Edits to a nanobody against a bacterial DinB family protein

Target, a bacterial DinB family protein: MASPQTPLELIAGQLDWANTNINNNLDFIPDDKLDWKPAPEAKSVLEIINHAAATVNMFTLVAAGKPQTQLVPVTNREDAKALVTQIVGAHKEAIKNLDPSELGKMVELPIGPAPLSMVAGIPVVELVNHHGQITYIQTLLGDTQSHLVLG

Starting nanobody (VHH), numbered sequentially along the chain: DVQLVESGGGLVQPGGSLRLSCAASGRTSSIIFMGWFRQAPGKAREFVVAITRRGVIYDAVSLEGRFTISRDNAKNTVYLQINSLRPEDTAVYYCASVDRRGSWILQLPEDATYWGQGTLVTVSS

Predicted structure:
């Protein structure tokens, strides 16, 4: 029997799942619809990717104790896929280096202080939420099939 | 609701400096970020710098540290000090804020909850 995952190992696996599924779903959005907006106030697929990546990057830098930086927005499918893979890899690296005994330590987020465990885990929530937005756009474009990769 | 009013724009020579102000009014207790974007003629609105209520700063790497944000929480005002001005800094500078119920970040125009009307900075060539 495999050993139970630690909390940080669980988060890392969930980040990998999100990366896999976002990357796969990007392949089912037509090239000419990557910048299509369902409504004037809604985000396109590319805007969703750029927003999600910027948000995850912020959490990664907080977890790593590093100064905030801005990512360069991507404008095409292959760069979008690479960006998601990049920010997932960076967050996994940042949380791998966390001391488990310090996961209760309070760190500063824009919305206020939060435990380091929350900083480690919120990128999963962020990516899954935005994956859901991408799949909804896929449905609006007429593709009603699940493209979910379970393993 | 929040209202943002920018001031301090004007005409300057290359190498000069300006200090822009953005005063927030209304439901200011809900603001978690304030920051600055700029829009040069014919270009998209681009991020410059933001600061949280607690003083954490997020800045654009491409601006080489020439832009410094500060905050006076008692006045609900943020300031943008722009040094070593270059002709390419010519733009309308917009103040933006993020509401507590809005985004986790203020780095893209779509993250902003409220916008000011902008203040023009012109750097003569």
């Amino acid at each position: 029997m495999a050993s139970p995952q630690t909390p940080l190992e669980l988060i890392a696996g969930q980040l990998d799942w999100a990366n896999t599924n976002i990357n796969n779903n990007l392949d089912f959005i037509p090239d000419d619809k990557l910048d299509w907006k369902p409504a004037p106030e809604a985000k396109s697929v590319l805007e969703i990717i750029n927003h999600a990546a910027a948000t995850v990057n912020m959490f990664t830098l907080v977890a790593a104790g590093k100064p905030q930086t801005q990512l360069v927005p991507v404008t095409n499918r292959e760069d979008a896929k690479a960006l998601v893979t990049q920010i997932v890899g960076a967050h996994k690296e940042a949380i791998k280096n966390l001391d488990p005994s310090e996961l209760g330590k309070m760190v500063e987020l824009p919305i206020g202080p939060a435990p380091l465990s929350m900083v480690a885990g919120i990128p999963v929530v962020e990516l899954v939420n935005h994956h859901g937005q991408i799949t909804y756009i896929q449905t609006l474009l007429g593709d009603t099939q699940s493209h979910l990769v379970l393993g | 609701d929040v209202q943002l009013v920018e001031s301090g724009g004007g005409l300057v020579q290359p190498g000069g400096s300006l200090r822009l102000s953005c005063a927030a009014s209304g439901r200011t207790s809900s603001i978690i970020f304030m920051g600055w974007f700029r829009q040069a003629p014919g270009k998209a609105r681009e991020f410059v710098v933001a600061i949280t209520r607690r003083g954490v700063i997020y800045d654009a790497v491409s601006l080489e540290g020439r832009f410094t944000i500060s905050r006076d929480n008692a006045k609900n005002t943020v300031y943008l000090q722009i040094n070593s001005l270059r002709p390419e800094d010519t733009a309308v500078y917009y103040c933006a804020s993020v509401d507590r119920r809005g985004s986790w970040i203020l780095q893209l125009p779509e993250d902003a909850t409220y916008w000011g009307q902008g203040t023009l900075v012109t750097v003569s060539s």

All structures and binding outcomes here are predictions, with no measurements behind them.

1. The edits T52->N/R54->Y/Y58->L are predicted to be severely damaging relative to the starting design, which stays as the reference, meaning the best design so far. In that design, binder T52 rests on target P110, binder R54 forms a salt bridge with target E108, and binder Y58 lies against target M58 and Q68. The variant has no reliable modelled placement. Losing the charge pair or the packing could explain this, but the three CDR2 edits cannot be separated.

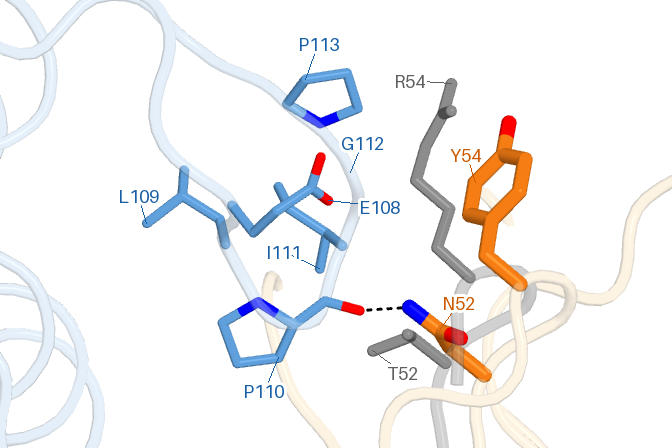
Binder edits R54->Y/T52->N beside target E108 to P113, with old side chains in gray, new ones in orange and target residues in blue. Here and below, any dashes link polar atoms that lie close in one sampled model; the text counts only contacts that most of the models share.

2. With D111->G alone, computed binding goes down sharply. Binder D111, in CDR3, hydrogen-bonds to target H51 in the reference, and without it no convincing complex emerges. Glycine removes the carboxylate and frees the backbone, so the cost may come from both the missing bond and a looser loop. The edit is dropped.

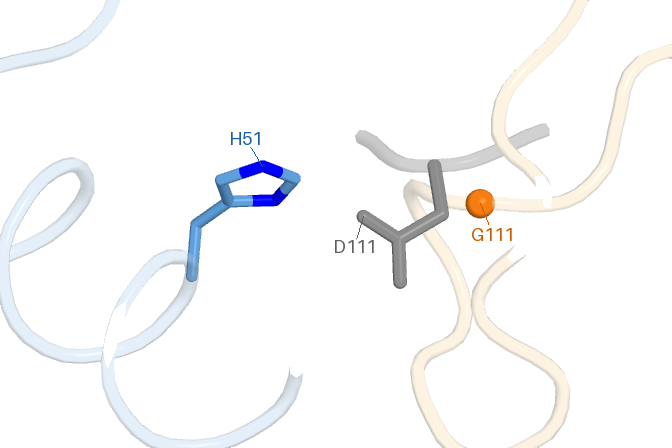
Binder edit D111->G next to target H51.

3. F33->A/W104->Y/L108->G is predicted to destabilize the complex greatly. In the reference, binder F33 in CDR1 meets target P110. Within CDR3, W104 nestles among target T55, F59, I111 and I122, while binder L108 leans on target N50 and H51. Each edit shrinks a hydrophobic side chain, making lost packing a plausible shared cause, although the variant's position is too uncertain to show new contacts. The reference stands.

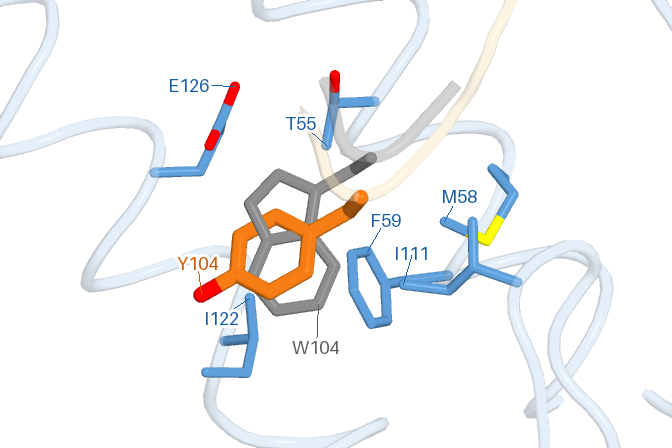
Binder edit W104->Y among target T55, M58, F59, I111 and I122.

4. Computed binding falls steeply with R54->L/I57->V/I105->S/D111->F. These edits remove the binder's partners for target E108 and H51, and put a small polar serine where binder I105 sits against target A54, T55 and M58. Binder I57 only grazes target Q68 beforehand. No dependable binding geometry is found, and the loss cannot be assigned to any one edit. None is kept.

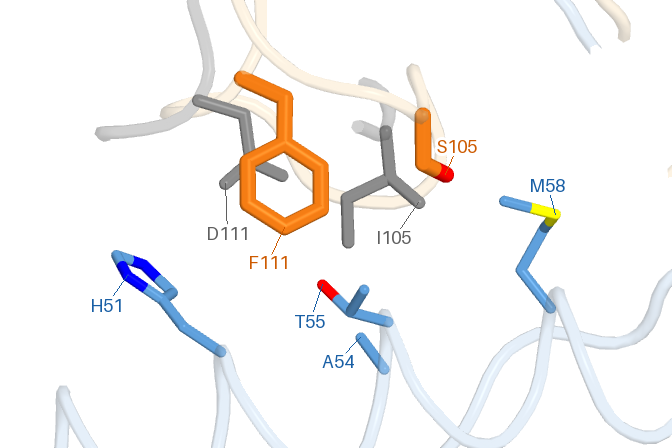
Binder edits I105->S/D111->F with target H51, A54, T55 and M58.

5. E110->N is predicted to be tolerated, with essentially no change in computed binding. Binder E110, in CDR3, touches target K43 but lies near the like charge of target E47. The neutral asparagine keeps that touch, hydrogen-bonds to E47 and adds a backbone hydrogen bond to K43. The apparently better chemistry brings no net gain, perhaps because attraction to the lysine disappears along with the repulsion. The reference retains E110.

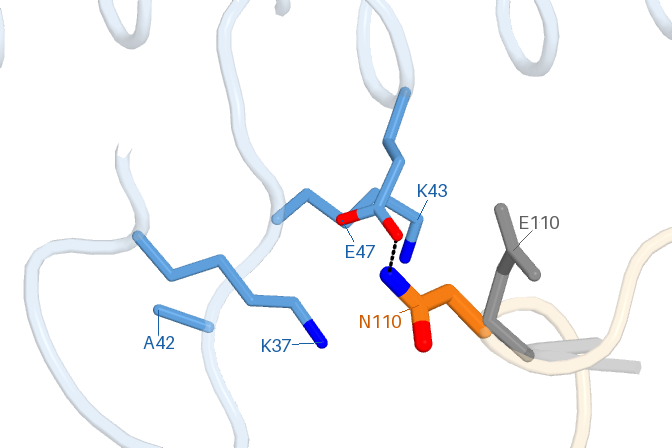
Binder edit E110->N near target K37, A42, K43 and E47.

6. For T52->M/Y58->K/I105->Q/D111->Q, the prediction is a strongly destabilized complex. The original side chains meet target P110, M58 and Q68, the helical patch around A54, and H51, while their replacements cannot be located with confidence. Methionine may crowd the proline, and lysine and glutamine may suit the largely nonpolar surface around target M58 poorly, but this round isolates neither idea. The reference is unchanged.

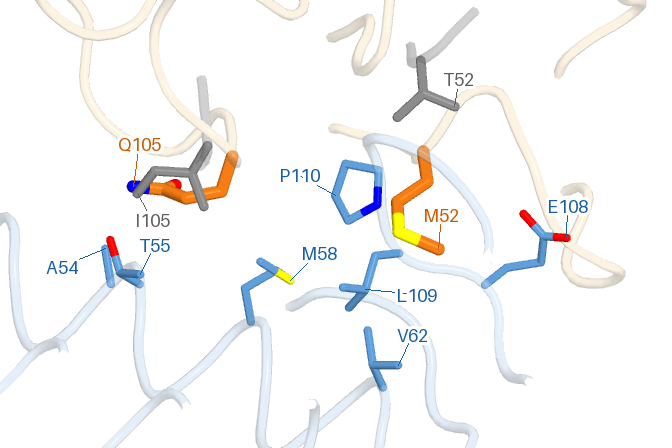
Binder edits I105->Q/T52->M with target A54, T55, M58 and E108 to P110.

7. With T52->S/Y58->W/I105->V, computed binding goes up, and the variant becomes the reference. Binder S52 keeps threonine's contact with target P110 and adds a hydrogen bond to its backbone. Binder W58 touches target Q68 and P110 instead of M58 and Q68, and the smaller V105 retains target A54 and M58 while giving up T55. Elsewhere, binder F33, R54 and V56 gain contacts with target I111, G112 and P110, respectively, as binder I32 loses its packing against that loop. A closer fit of CDR2 to the loop may underlie the gain, which belongs to the edits jointly.

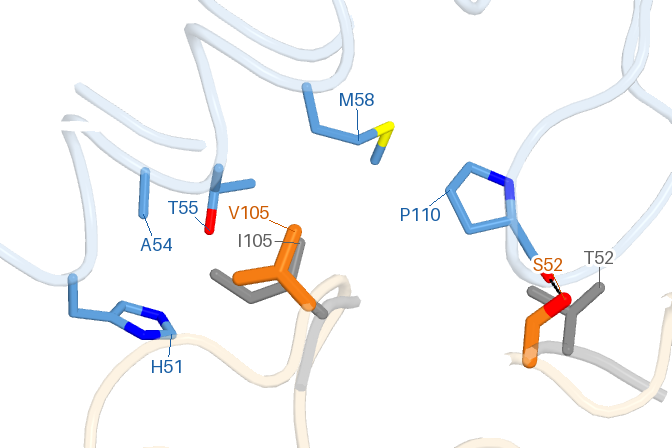
Binder edits I105->V/T52->S with target H51, A54, T55, M58 and P110.

8. The combination I32->V/Q107->N/L108->M/D111->G is predicted to be highly damaging. In the reference, binder I32 only brushes target I111, binder Q107 lies against target Q70, and binder L108 covers target N50, H51 and P73. The variant yields no trustworthy arrangement and is discarded. D111->G, which removes the bond to target H51, causes a large predicted loss by itself in round 2, so little can be concluded about the other edits.

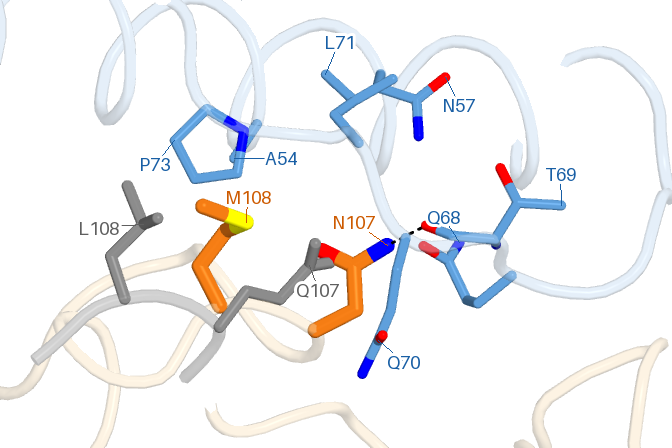
Binder edits Q107->N/L108->M near target A54, N57, Q68 to L71 and P73.

9. I57->T is predicted to be advantageous and enters the reference. The isoleucine in CDR2 has no lasting contact with the target, and the threonine makes only a glancing one with target Q68. The contacts do not explain the gain, though a smaller, more polar residue might suit the rim of the interface.

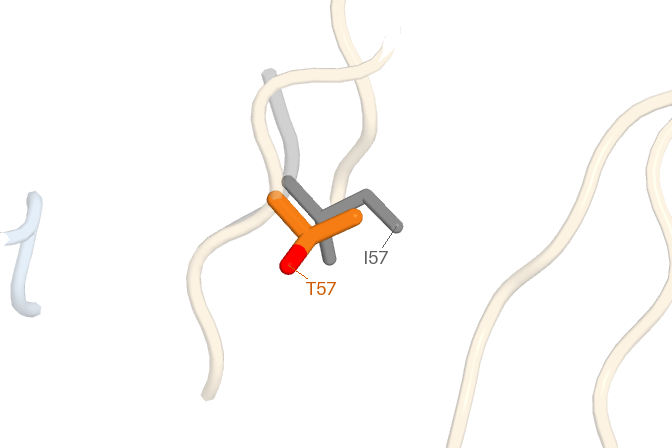
Binder edit I57->T, with no target residue close enough to be drawn.

10. Computed binding goes down with R54->K. The binder's arginine forms a salt bridge with target E108 and rests against target G112, whereas lysine keeps only the G112 contact. Positive charge alone therefore seems insufficient, and the longer reach and broad guanidinium group of arginine probably matter. R54 stays in the reference.

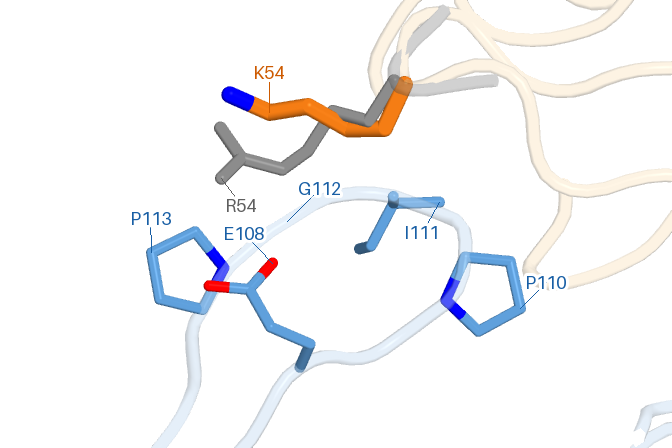
Binder edit R54->K beside target E108 and P110 to P113.

11. W58->Y, a return to the starting residue, is predicted to destabilize the complex markedly. In the current reference, the tryptophan lies against target Q68. Tyrosine keeps this contact and also reaches target P110, but binder Q107 loses its hydrogen bond to the backbone of target L71. Since the local contacts do not account for the loss, a shift in how the nanobody sits may be responsible. The reference keeps W58.

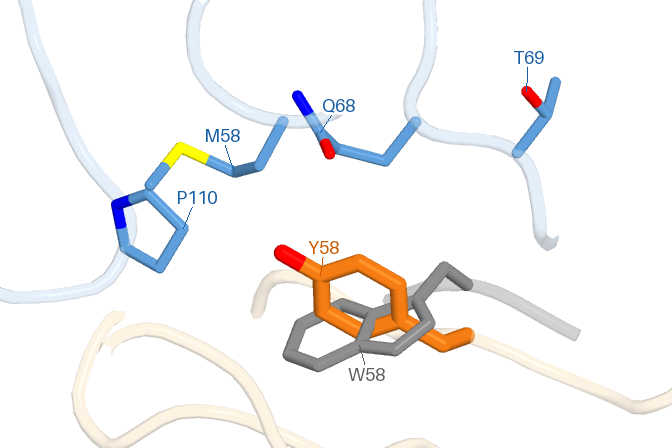
Binder edit W58->Y with target M58, Q68, T69 and P110.

12. W58->Y/R100->P/S103->A/A112->V is predicted to stabilize the complex, and all four edits pass into the reference. Binder Y58 meets target T69 as well as the Q68 that tryptophan touches. In CDR3, positions 100 and 112 make no persistent target contact before or after, and position 103 still just skims target H51. Binder R53 gains a hydrogen bond to the backbone of target I111, binder R54 reaches target P110, and binder D111 forms a salt bridge with target K43 as binder E110 leaves that lysine. Because W58->Y alone is predicted to be very damaging, one or more of the CDR3 edits appear to compensate, possibly by reshaping or stiffening the loop.

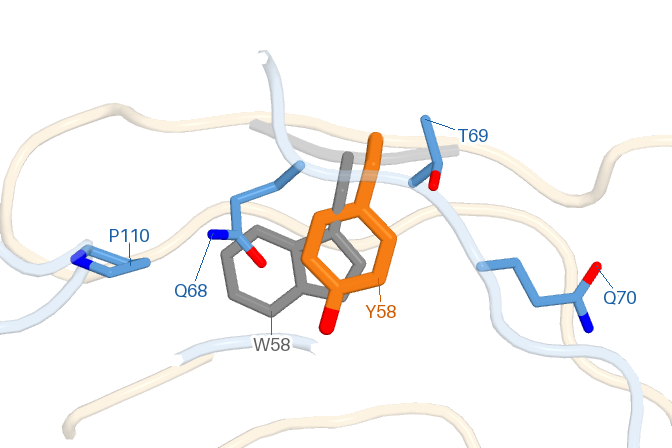
Binder edit W58->Y with target Q68, T69, Q70 and P110.

13. With Y58->D, computed binding drops far below that of the reference, and the edit is not kept. Aspartate still touches target Q68 but loses the tyrosine's contact with T69. Binder R53 loses its bond to target I111, and binder R54 and V56 part from target P110 and Q68, respectively. A new hydrogen bond from binder Q107 to the backbone of target T69 does not make up for this. A short, charged side chain probably cannot support CDR2 as a broad ring can.

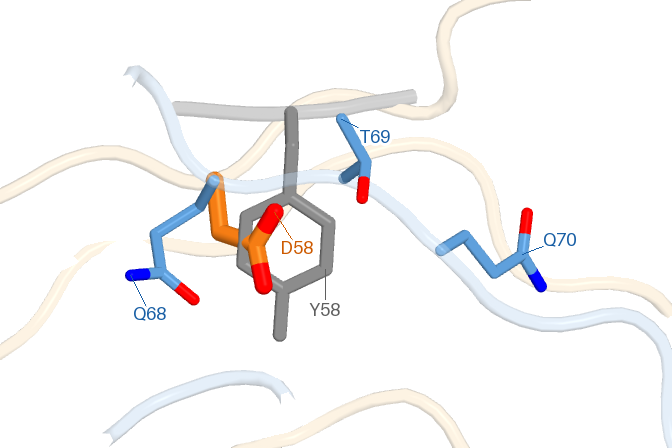
Binder edit Y58->D beside target Q68, T69 and Q70.

14. F33->P is predicted to be very damaging. The binder's phenylalanine covers target P110 and I111, whereas proline scarcely reaches P110. Binder S52 and R53 both lose their hydrogen bonds to this loop's backbone, and binder R54 loses its P110 contact, although binder W104 gains one with target I122. The ring likely helps seat the target loop against CDR2, and proline may also distort CDR1. The reference holds.

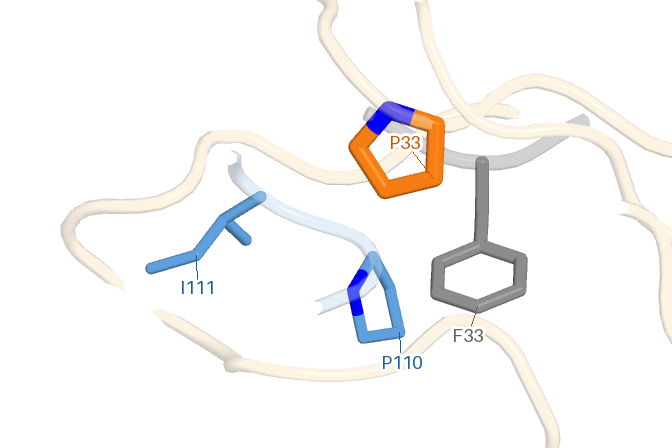
Binder edit F33->P next to target P110 and I111.

15. L108->I leaves computed binding about level. Like leucine, the binder's isoleucine rests on target N50 and H51, but it no longer reaches target P73. This suggests that the P73 contact contributes little as long as a similar hydrophobic side chain covers the helix. The reference keeps L108.

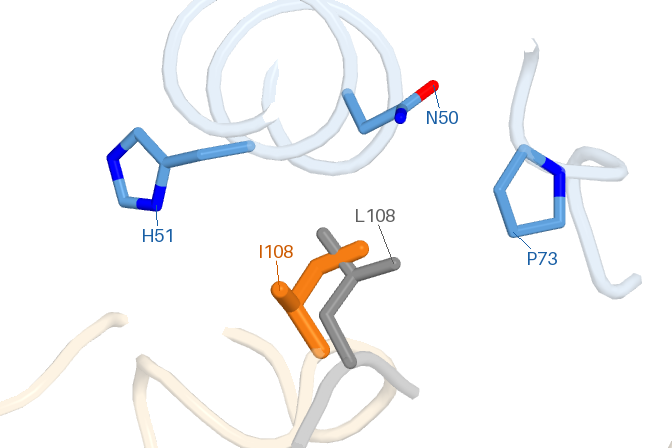
Binder edit L108->I with target N50, H51 and P73.

The best design overall comes from round 12 and carries T52->S/I57->T/R100->P/S103->A/I105->V/A112->V, with position 58 back at tyrosine. Its interface is modelled with confidence, and its computed binding is far above that of the starting design.

Final sequence: DVQLVESGGGLVQPGGSLRLSCAASGRTSSIIFMGWFRQAPGKAREFVVAISRRGVTYDAVSLEGRFTISRDNAKNTVYLQINSLRPEDTAVYYCASVDPRGAWVLQLPEDVTYWGQGTLVTVSS

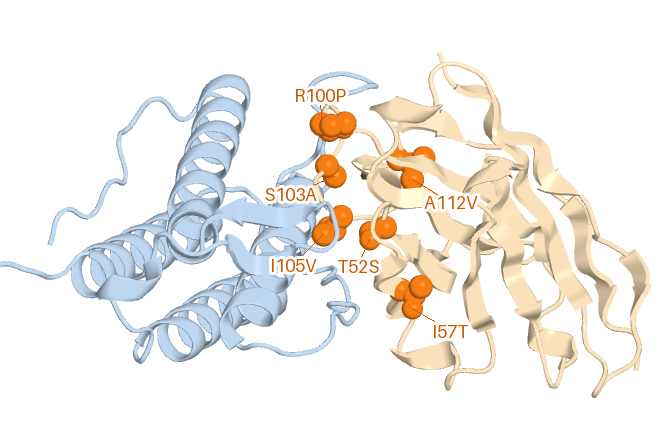
The whole final complex, with the target in pale blue, the binder in pale orange and side chains that differ from the start as orange spheres.

The predictions favor a binder that grips both the target loop around P110 and I111 and the helical face from N50 to F59. At the loop, they favor an aromatic F33, a small hydrogen-bonding S52 and an arginine at binder position 54 to pair with target E108, with binder R53 bonding to the loop's backbone. On the helix, they favor hydrophobic CDR3 residues, namely W104, V105 and leucine or isoleucine at 108, plus an aspartate at 111 for target H51 and K43. Support for binder S52, W104 and V105 comes only from contacts and combined edits. Near target Q68, the binder does best with threonine at 57 and an aromatic residue at 58, tyrosine doing better than the W58 reference only alongside P100, A103 and V112. Binder position 110 accepts glutamate or asparagine. The predictions argue against proline at binder position 33, lysine at 54, aspartate at 58 and glycine at 111, and against stripping hydrophobic bulk from several contact positions at once.